# Fitting a nanobody to a response regulator receiver domain

How do you grip a helix that is greasy in one place and acidic in the next? Hydrophobic side chains favor burial, while carboxylates are costly to cover without polar partners. That is the problem posed by this site on a response regulator receiver domain-containing protein from Desulfobaculum, and the binder facing it is a nanobody. Every structure and outcome here reflects a computational prediction of the interface rather than a laboratory measurement.

Target sequence, possibly one domain of the protein: MSQEFPVVLIVDDEPLIRETLADFMEDSGYEVLTAESGEDGLEILKRGHVDYATVDMRLPGMDGNAFIIQALKINPQLRLCIFTGSTDYVLPAELSELGLGDDHVLTKPLMSLDVLLERFEKLYGAQA

Starting nanobody: QVQLVESGGRLVQTGGSLRLSCAASGDTFSIYALGWFRQAPGKEREFVAAIGVIRGRTYYADSVAGRFTISRDNAKNTVALQMNSLKPEDTAIYYCAAVAEDSRGLLLFYWGQGTQVTVSS

Folding the sequences together gives this model.
């Protein structure tokens, strides 16, 4: 099914950051959906089409690794970027086996919101 | 560098209204979002409201939704919080916050000094 606008799901429990990302991505031509928990994010993924997701690894309840594993079971074509506050973060083997690499990980604080768009392009190409 | 200065905090009665203002200065072109947090005595700082600079998306904590309104004046780089139907549990120091890029392009939080709001019975 063809869409006029790509859909991004932003999963982050920090409201000011989540709304910063949402405002930026909407201005960048995305339809934006937001979730403040992994559980809410999974419900959104089950209910509709989502092209991209940004996932904060520090979430209440379900951790970010568990969220990503389940999200990719729901939609194996989901295009992801991961946010982490730890410079020592090592991508778990479970996520590597699902095709994620270090290039999927952005360390907070972010250098620029444009980095997110550039990373999606680098990883997945300009819209396909 | 972004500097944030809050004003407008004072004593009001339960059911009253109050408008807080926050003036941003410095590298204000680098601001992506502005918001308000609050800290009551003996409690953790908590989110109140946010507004995005680019498209003006707003978001509110459940505890204030429907009673508080965040707004922004782009020309003056100010953000305001209109607080209606105030309750004693709204008593707190209110902090303005911003997400902005520093000179290296890193997205950082910036905080104001706080303004005291006291809601009496």
């Amino acid at each position: 099914m063809s869409q006029e606008f790509p859909v991004v799901l932003i999963v982050d429990d920090e409201p000011l950051i989540r709304e910063t990302l949402a405002d930026f991505m909407e201005d960048s031509g995305y339809e934006v959906l937001t979730a403040e928990s992994g559980e809410d994010g999974l419900e959104i993924l089950k209910r509709g089409h989502v092209d991209y997701a940004t996932v904060d690894m520090r979430l209440p309840g379900m951790d970010g690794n568990a969220f990503i594993i389940q999200a990719l079971k729901i939609n194996p074509q989901l295009r992801l970027c991961i946010f982490t506050g730890s410079t020592d973060y090592v991508l778990p083997a479970e996520l590597s086996e699902l095709g994620l690499g270090d290039d999927h990980v952005l360390t907070k604080p972010l250098m620029s919101l444009d980095v997110l768009l550039e990373r999606f392009e680098k990883l997945y190409g300009a819209q396909a | 560098q972004v500097q944030l200065v809050e004003s407008g905090g004072r004593l009001v009665q339960t059911g009253g209204s109050l408008r807080l203002s926050c003036a941003a200065s410095g590298d204000t072109f680098s601001i992506y979002a502005l918001g308000w947090f609050r800290q009551a005595p003996g409690k953790e700082r908590e989110f109140v409201a946010a507004i995005g600079v680019i498209r003006g998306r707003t978001y509110y904590a459940d505890s204030v939704a429907g009673r508080f309104t965040i707004s922004r004046d782009n020309a003056k780089n100010t953000v305001a919080l209109q607080m209606n139907s105030l309750k004693p549990e709204d008593t707190a120091i209110y902090y303005c916050a911003a997400v902005a890029e520093d000179s290296r392009g890193l997205l950082l939080f910036y905080w104001g000094q706080g303004t005291q709001v006291t809601v009496s019975s």

Numbering is sequential along each chain, without an antibody numbering scheme. At the outset, the binder's CDR2 lies against the target helix's acidic E19, D23, E26 and D27. CDR1, CDR3 and framework phenylalanines cover the target's P15, L16, I17 and T20, and CDR3 also follows the target's P109 to L113. Each candidate is built on and compared with the running best, initially this design.

1. G52→N with R57→Y, both in CDR2, is predicted to be severely damaging. The binder's R57 forms salt bridges with the target's E19 and E26, rests against A22 and D23, and makes a backbone hydrogen bond to D23, which G52 only grazes. Tyrosine cannot replace the charge, and asparagine may crowd the loop. No reliable binding arrangement emerges, and either substitution could be responsible.

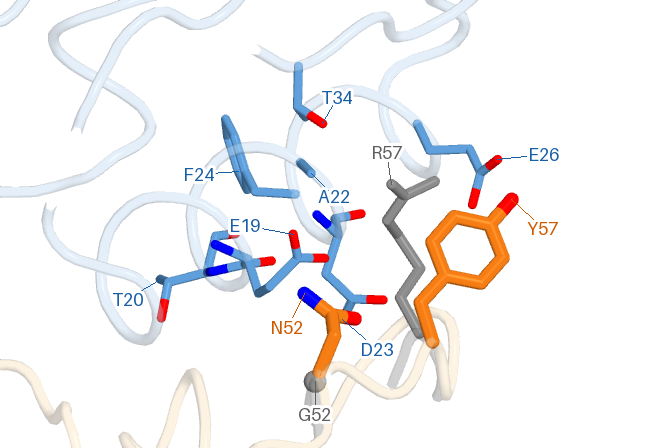
R57→Y and G52→N laid onto the earlier pose near the target's E19, D23 and E26, with old side chains gray, new ones orange and target residues blue. These views use one predicted model apiece and draw its polar contacts as dashes; the description keeps to bonds found in a majority of the models.

2. Y32→F with L34→G, both in CDR1, is predicted to be tolerated, with about the same result as the running best. Phenylalanine keeps the tyrosine's contact with the target's L113 but leaves T20, while position 34 stays at the fringe of the target's L16. Elsewhere, the binder's F37, Y59 and V99 lose their links to the target's L16, R18 and I17, respectively. Those links and the tyrosine hydroxyl appear dispensable here, but neither substitution is kept.

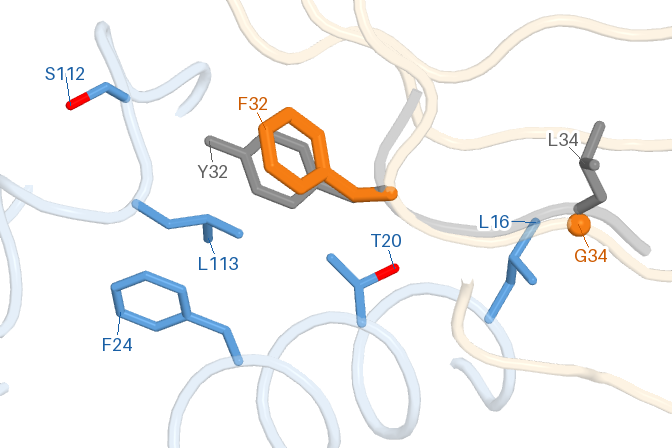
Y32→F and L34→G with the target's L16, T20 and L113.

3. G52→R with R57→Q gives a far poorer predicted binder, with no dependable placement on the target. Glutamine can hydrogen bond but cannot reproduce R57's salt bridges to the target's E19 and E26. A new arginine at 52 evidently does not compensate, perhaps because it needs room beside the target's D23 that glycine does not.

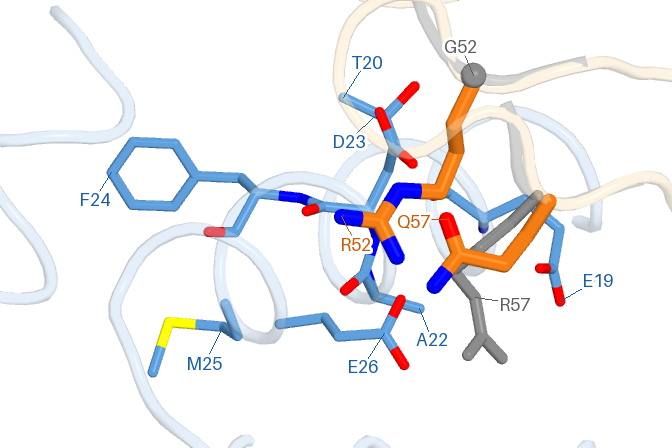
R57→Q and G52→R overlaid on the earlier pose, by the target's E19, D23 and E26.

4. A33→E in CDR1 with R55→P in CDR2 is predicted to impair binding greatly. The binder's A33 sits on the target's L16 and T20, an awkward place to bury a charge. Proline removes R55's salt bridge to the target's E26 and lacks the backbone NH that could bond to D23. Both are plausible problems, and the lack of a trustworthy complex leaves them unresolved.

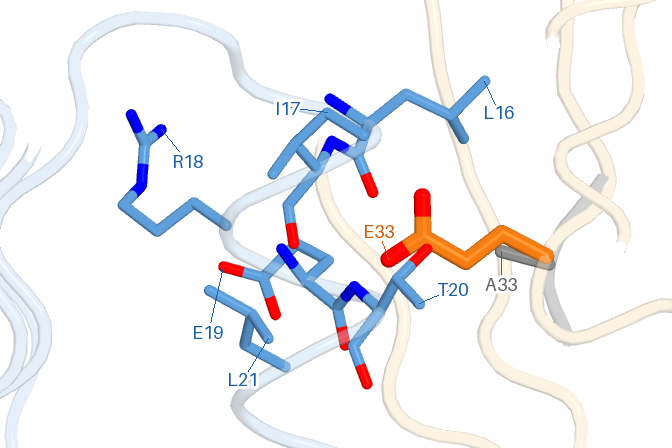
A33→E placed on the earlier pose, near the target's L16 and T20.

5. Y32→V alone is expected to make a much weaker binder. The tyrosine lies against the target's T20 and L113, whereas the valine variant finds no convincing fit. Since phenylalanine is tolerated in candidate 2, the likely requirement is a broad aromatic ring, which a short, branched side chain cannot supply.

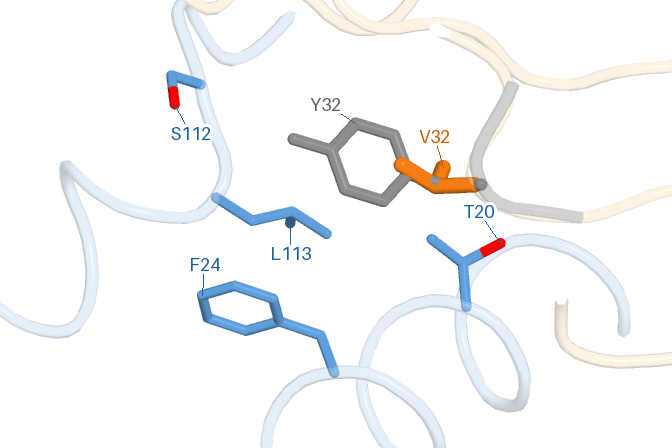
Y32→V superimposed on the earlier pose, with the target's T20, F24 and L113.

6. G52→R with R55→S is predicted to be highly damaging. Serine gives up R55's salt bridge to the target's E26 and has little bulk to lay against E26 and D27. The modelled placement is too uncertain to show new contacts. Every candidate so far that enlarges the binder's G52 fares badly, suggesting tight space by the target's D23, though each carries another substitution.

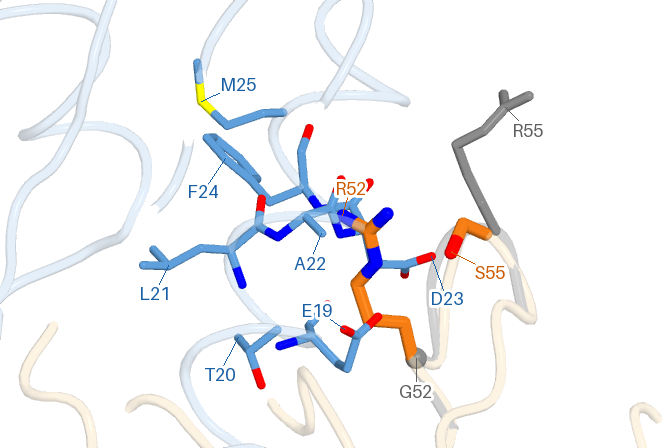
R55→S and G52→R laid onto the earlier pose, around the target's A22, D23 and F24.

7. L106→K in CDR3 yields a poorer predicted binder. Leucine nestles against the target's P109 and M111, while lysine merely brushes L110 and M111. The binder's A33 also loses contact with the target's T20. This nonpolar patch probably suits a hydrocarbon side chain better than a flexible, charged one that favors water.

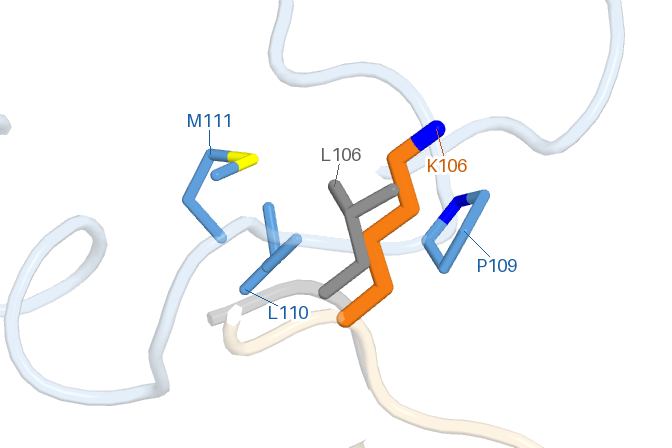
L106→K beside the target's P109, L110 and M111.

8. G105→R with L107→Y, both in CDR3, is predicted to impair binding. Arginine reaches the target's P109, where glycine only skims L110 to S112. Tyrosine settles against the target's I17, K108 and P109, giving up leucine's contact with L113 and its backbone-to-backbone hydrogen bond with L110. The new packing may be a poor exchange for that anchor, although the two substitutions cannot be separated.

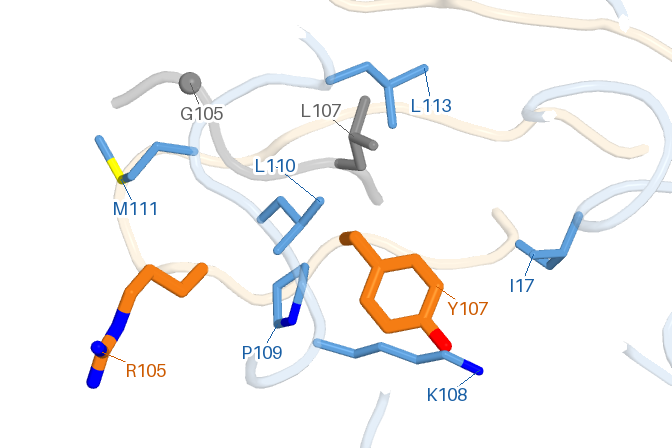
L107→Y and G105→R with the target's I17, K108, P109, L110 and L113.

9. With A98→W and L107→Y in CDR3, the candidate is expected to be a far weaker binder and has no credible docking position. The binder's A98 is just within reach of the target's L16, where tryptophan may be too large. L107, the partner of the target's L110 and L113, is again replaced. The steeper decline than in candidate 8 points tentatively to the tryptophan.

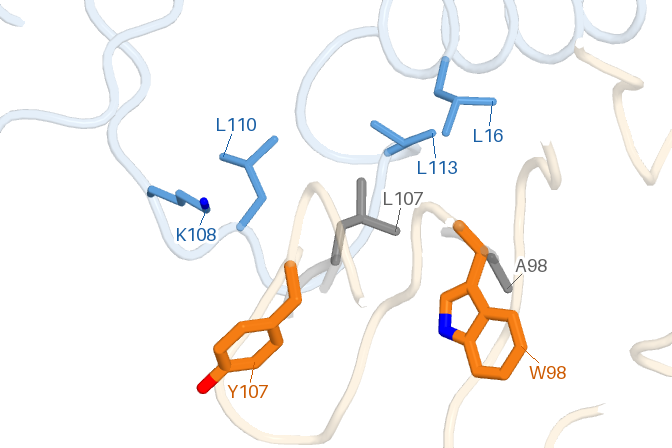
L107→Y and A98→W with the target's L16, K108, L110 and L113.

10. A50→I in CDR2 with E101→Y in CDR3 is a much poorer predicted binder. The original residues hardly meet the target, A50 lying near its L16 and E101 near its M111 and S112. The variant has no reliable pose, and those faint contacts do not explain why. Added bulk or altered loop shape could be involved.

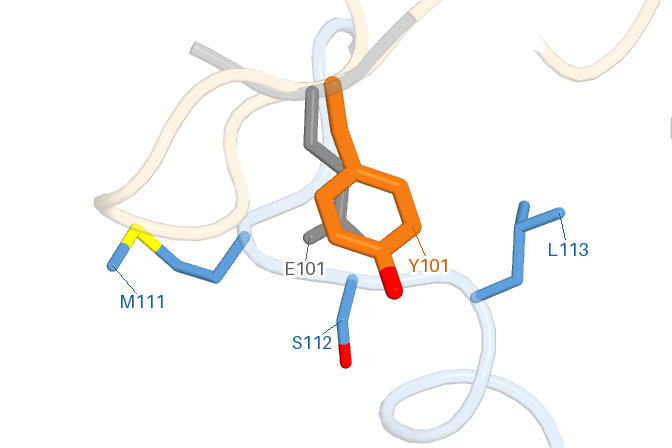
E101→Y near the target's M111, S112 and L113.

11. A33→G in CDR1 is predicted to be advantageous and becomes the running best. Alanine presses on the target's L16 and T20, which glycine scarcely touches. The target's T20 now meets the binder's V99 and parts from Y32. Removing a methyl group may let neighboring residues settle more comfortably on the helix, a reading consistent with the poor showing of the larger glutamate in candidate 4.

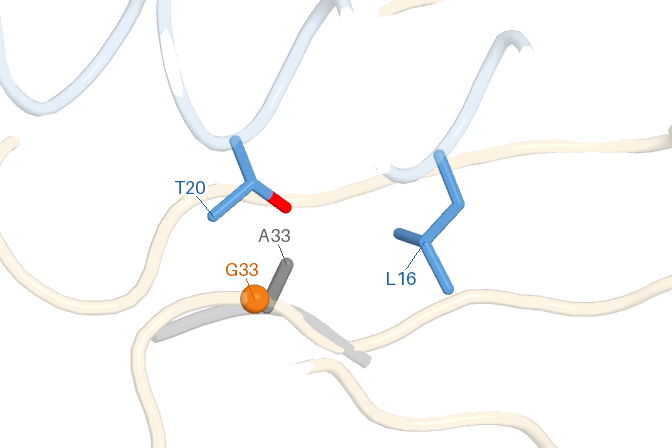
A33→G facing the target's L16 and T20.

12. R55→V in CDR2 with L106→P in CDR3 is predicted to improve binding, and both join G33 in the running best. Valine sacrifices the salt bridges that R55 by now makes with the target's E26 and D27, but keeps the backbone hydrogen bond to D23 and rests against all three. Proline retains leucine's contacts with the target's P109 and M111, and might stiffen the loop. Either could drive the gain, but a positive charge at 55 appears unnecessary.

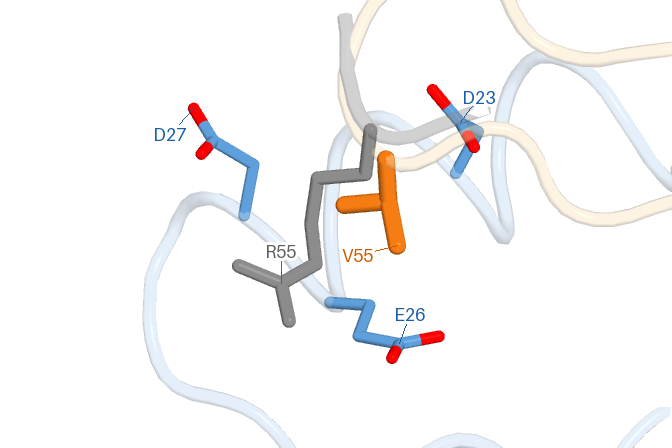
R55→V alongside the target's D23, E26 and D27.

13. I54→N in CDR2 with R104→G in CDR3 is expected to be a stronger binder, so both are carried forward. Asparagine loses isoleucine's contact with the target's F24, stays against D27, and adds a hydrogen bond to D23 alongside the existing backbone one. An amide plausibly suits this acidic surface. Position 104 only grazes the target's M111 before and after, yet glycine could alter the loop's shape, so the credit remains unassigned.

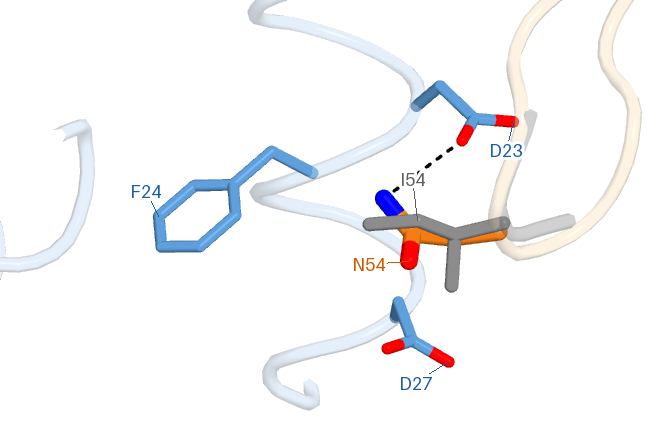
I54→N with the target's D23, F24 and D27.

14. Y32→V with G35→D in CDR1 is predicted to impair binding sharply. Valine keeps contact with the target's L113 and adds T20, so contacts alone do not explain its poor history. Aspartate puts a charge against the target's hydrophobic L16, which glycine barely approaches, and the binder's F37 loses that leucine. The binder's R57 loses its salt bridge to the target's E19, and Y59 leaves P15. New contacts, including one from the binder's Y59 to the target's E36, suggest a shifted interface.

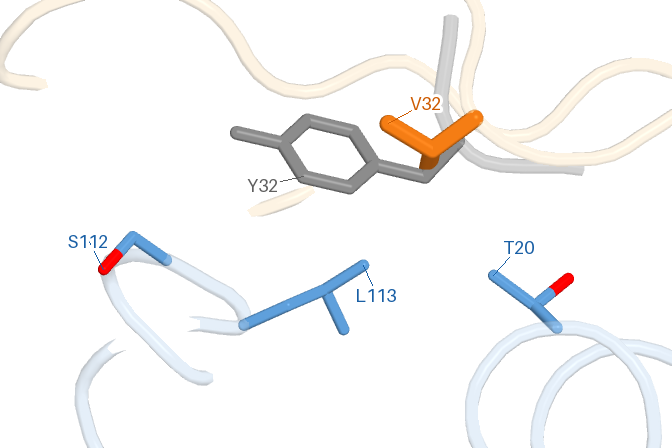
Y32→V near the target's T20, S112 and L113.

15. Y32→F with G52→H makes a far poorer predicted binder, without a believable bound arrangement. The binder's Y32 contacts the target's L113, as phenylalanine also does in candidate 2. Suspicion therefore falls mainly on histidine, which may crowd the space glycine leaves beside the target's D23, although that earlier comparison has a different background.

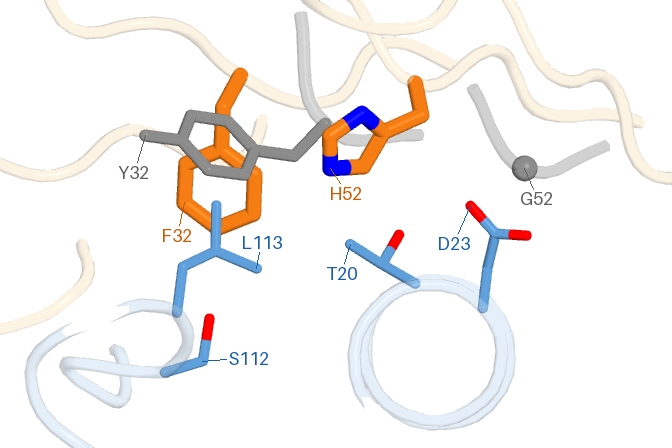
Y32→F and G52→H overlaid on the earlier pose, with the target's T20, D23 and L113.

The overall best is candidate 13, carrying A33→G, I54→N, R55→V, R104→G and L106→P. It is a far better predicted binder than the starting design, with a confidently modelled interface.

Final nanobody: QVQLVESGGRLVQTGGSLRLSCAASGDTFSIYGLGWFRQAPGKEREFVAAIGVNVGRTYYADSVAGRFTISRDNAKNTVALQMNSLKPEDTAIYYCAAVAEDSGGPLLFYWGQGTQVTVSS

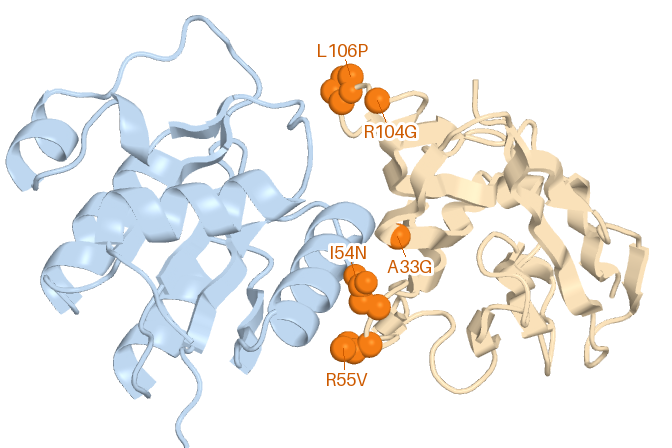
The final complex, with the target pale blue, the binder pale orange and side chains that differ from the start as orange spheres.

Along this target's acidic stretch, the predictions favor a CDR2 whose backbone, from V53 through R57, hydrogen bonds to the target's D23. The binder's R57 supplies a positive charge for the target's E19 and E26, while the best design has a polar asparagine at 54 and a compact valine at 55. Glycine is the safest choice at binder position 52, though its replacements are only seen in pairs.

Around the target's P15, L16 and I17, the predictions favor nonpolar cover from the binder's F37, F47, A50, Y59, V99 and F109, with glycine at 33. Along the target's P109 to L113, they favor an aromatic ring at binder position 32, proline or leucine at 106, and leucine at 107 with its backbone bond to the target's L110. They argue against shrinking the binder's 32 to valine, placing charge against the target's L16 or its P109 and M111 patch, and adding bulk at the binder's small 33, 35, 50, 52 and 98, although that last caution rests largely on paired substitutions.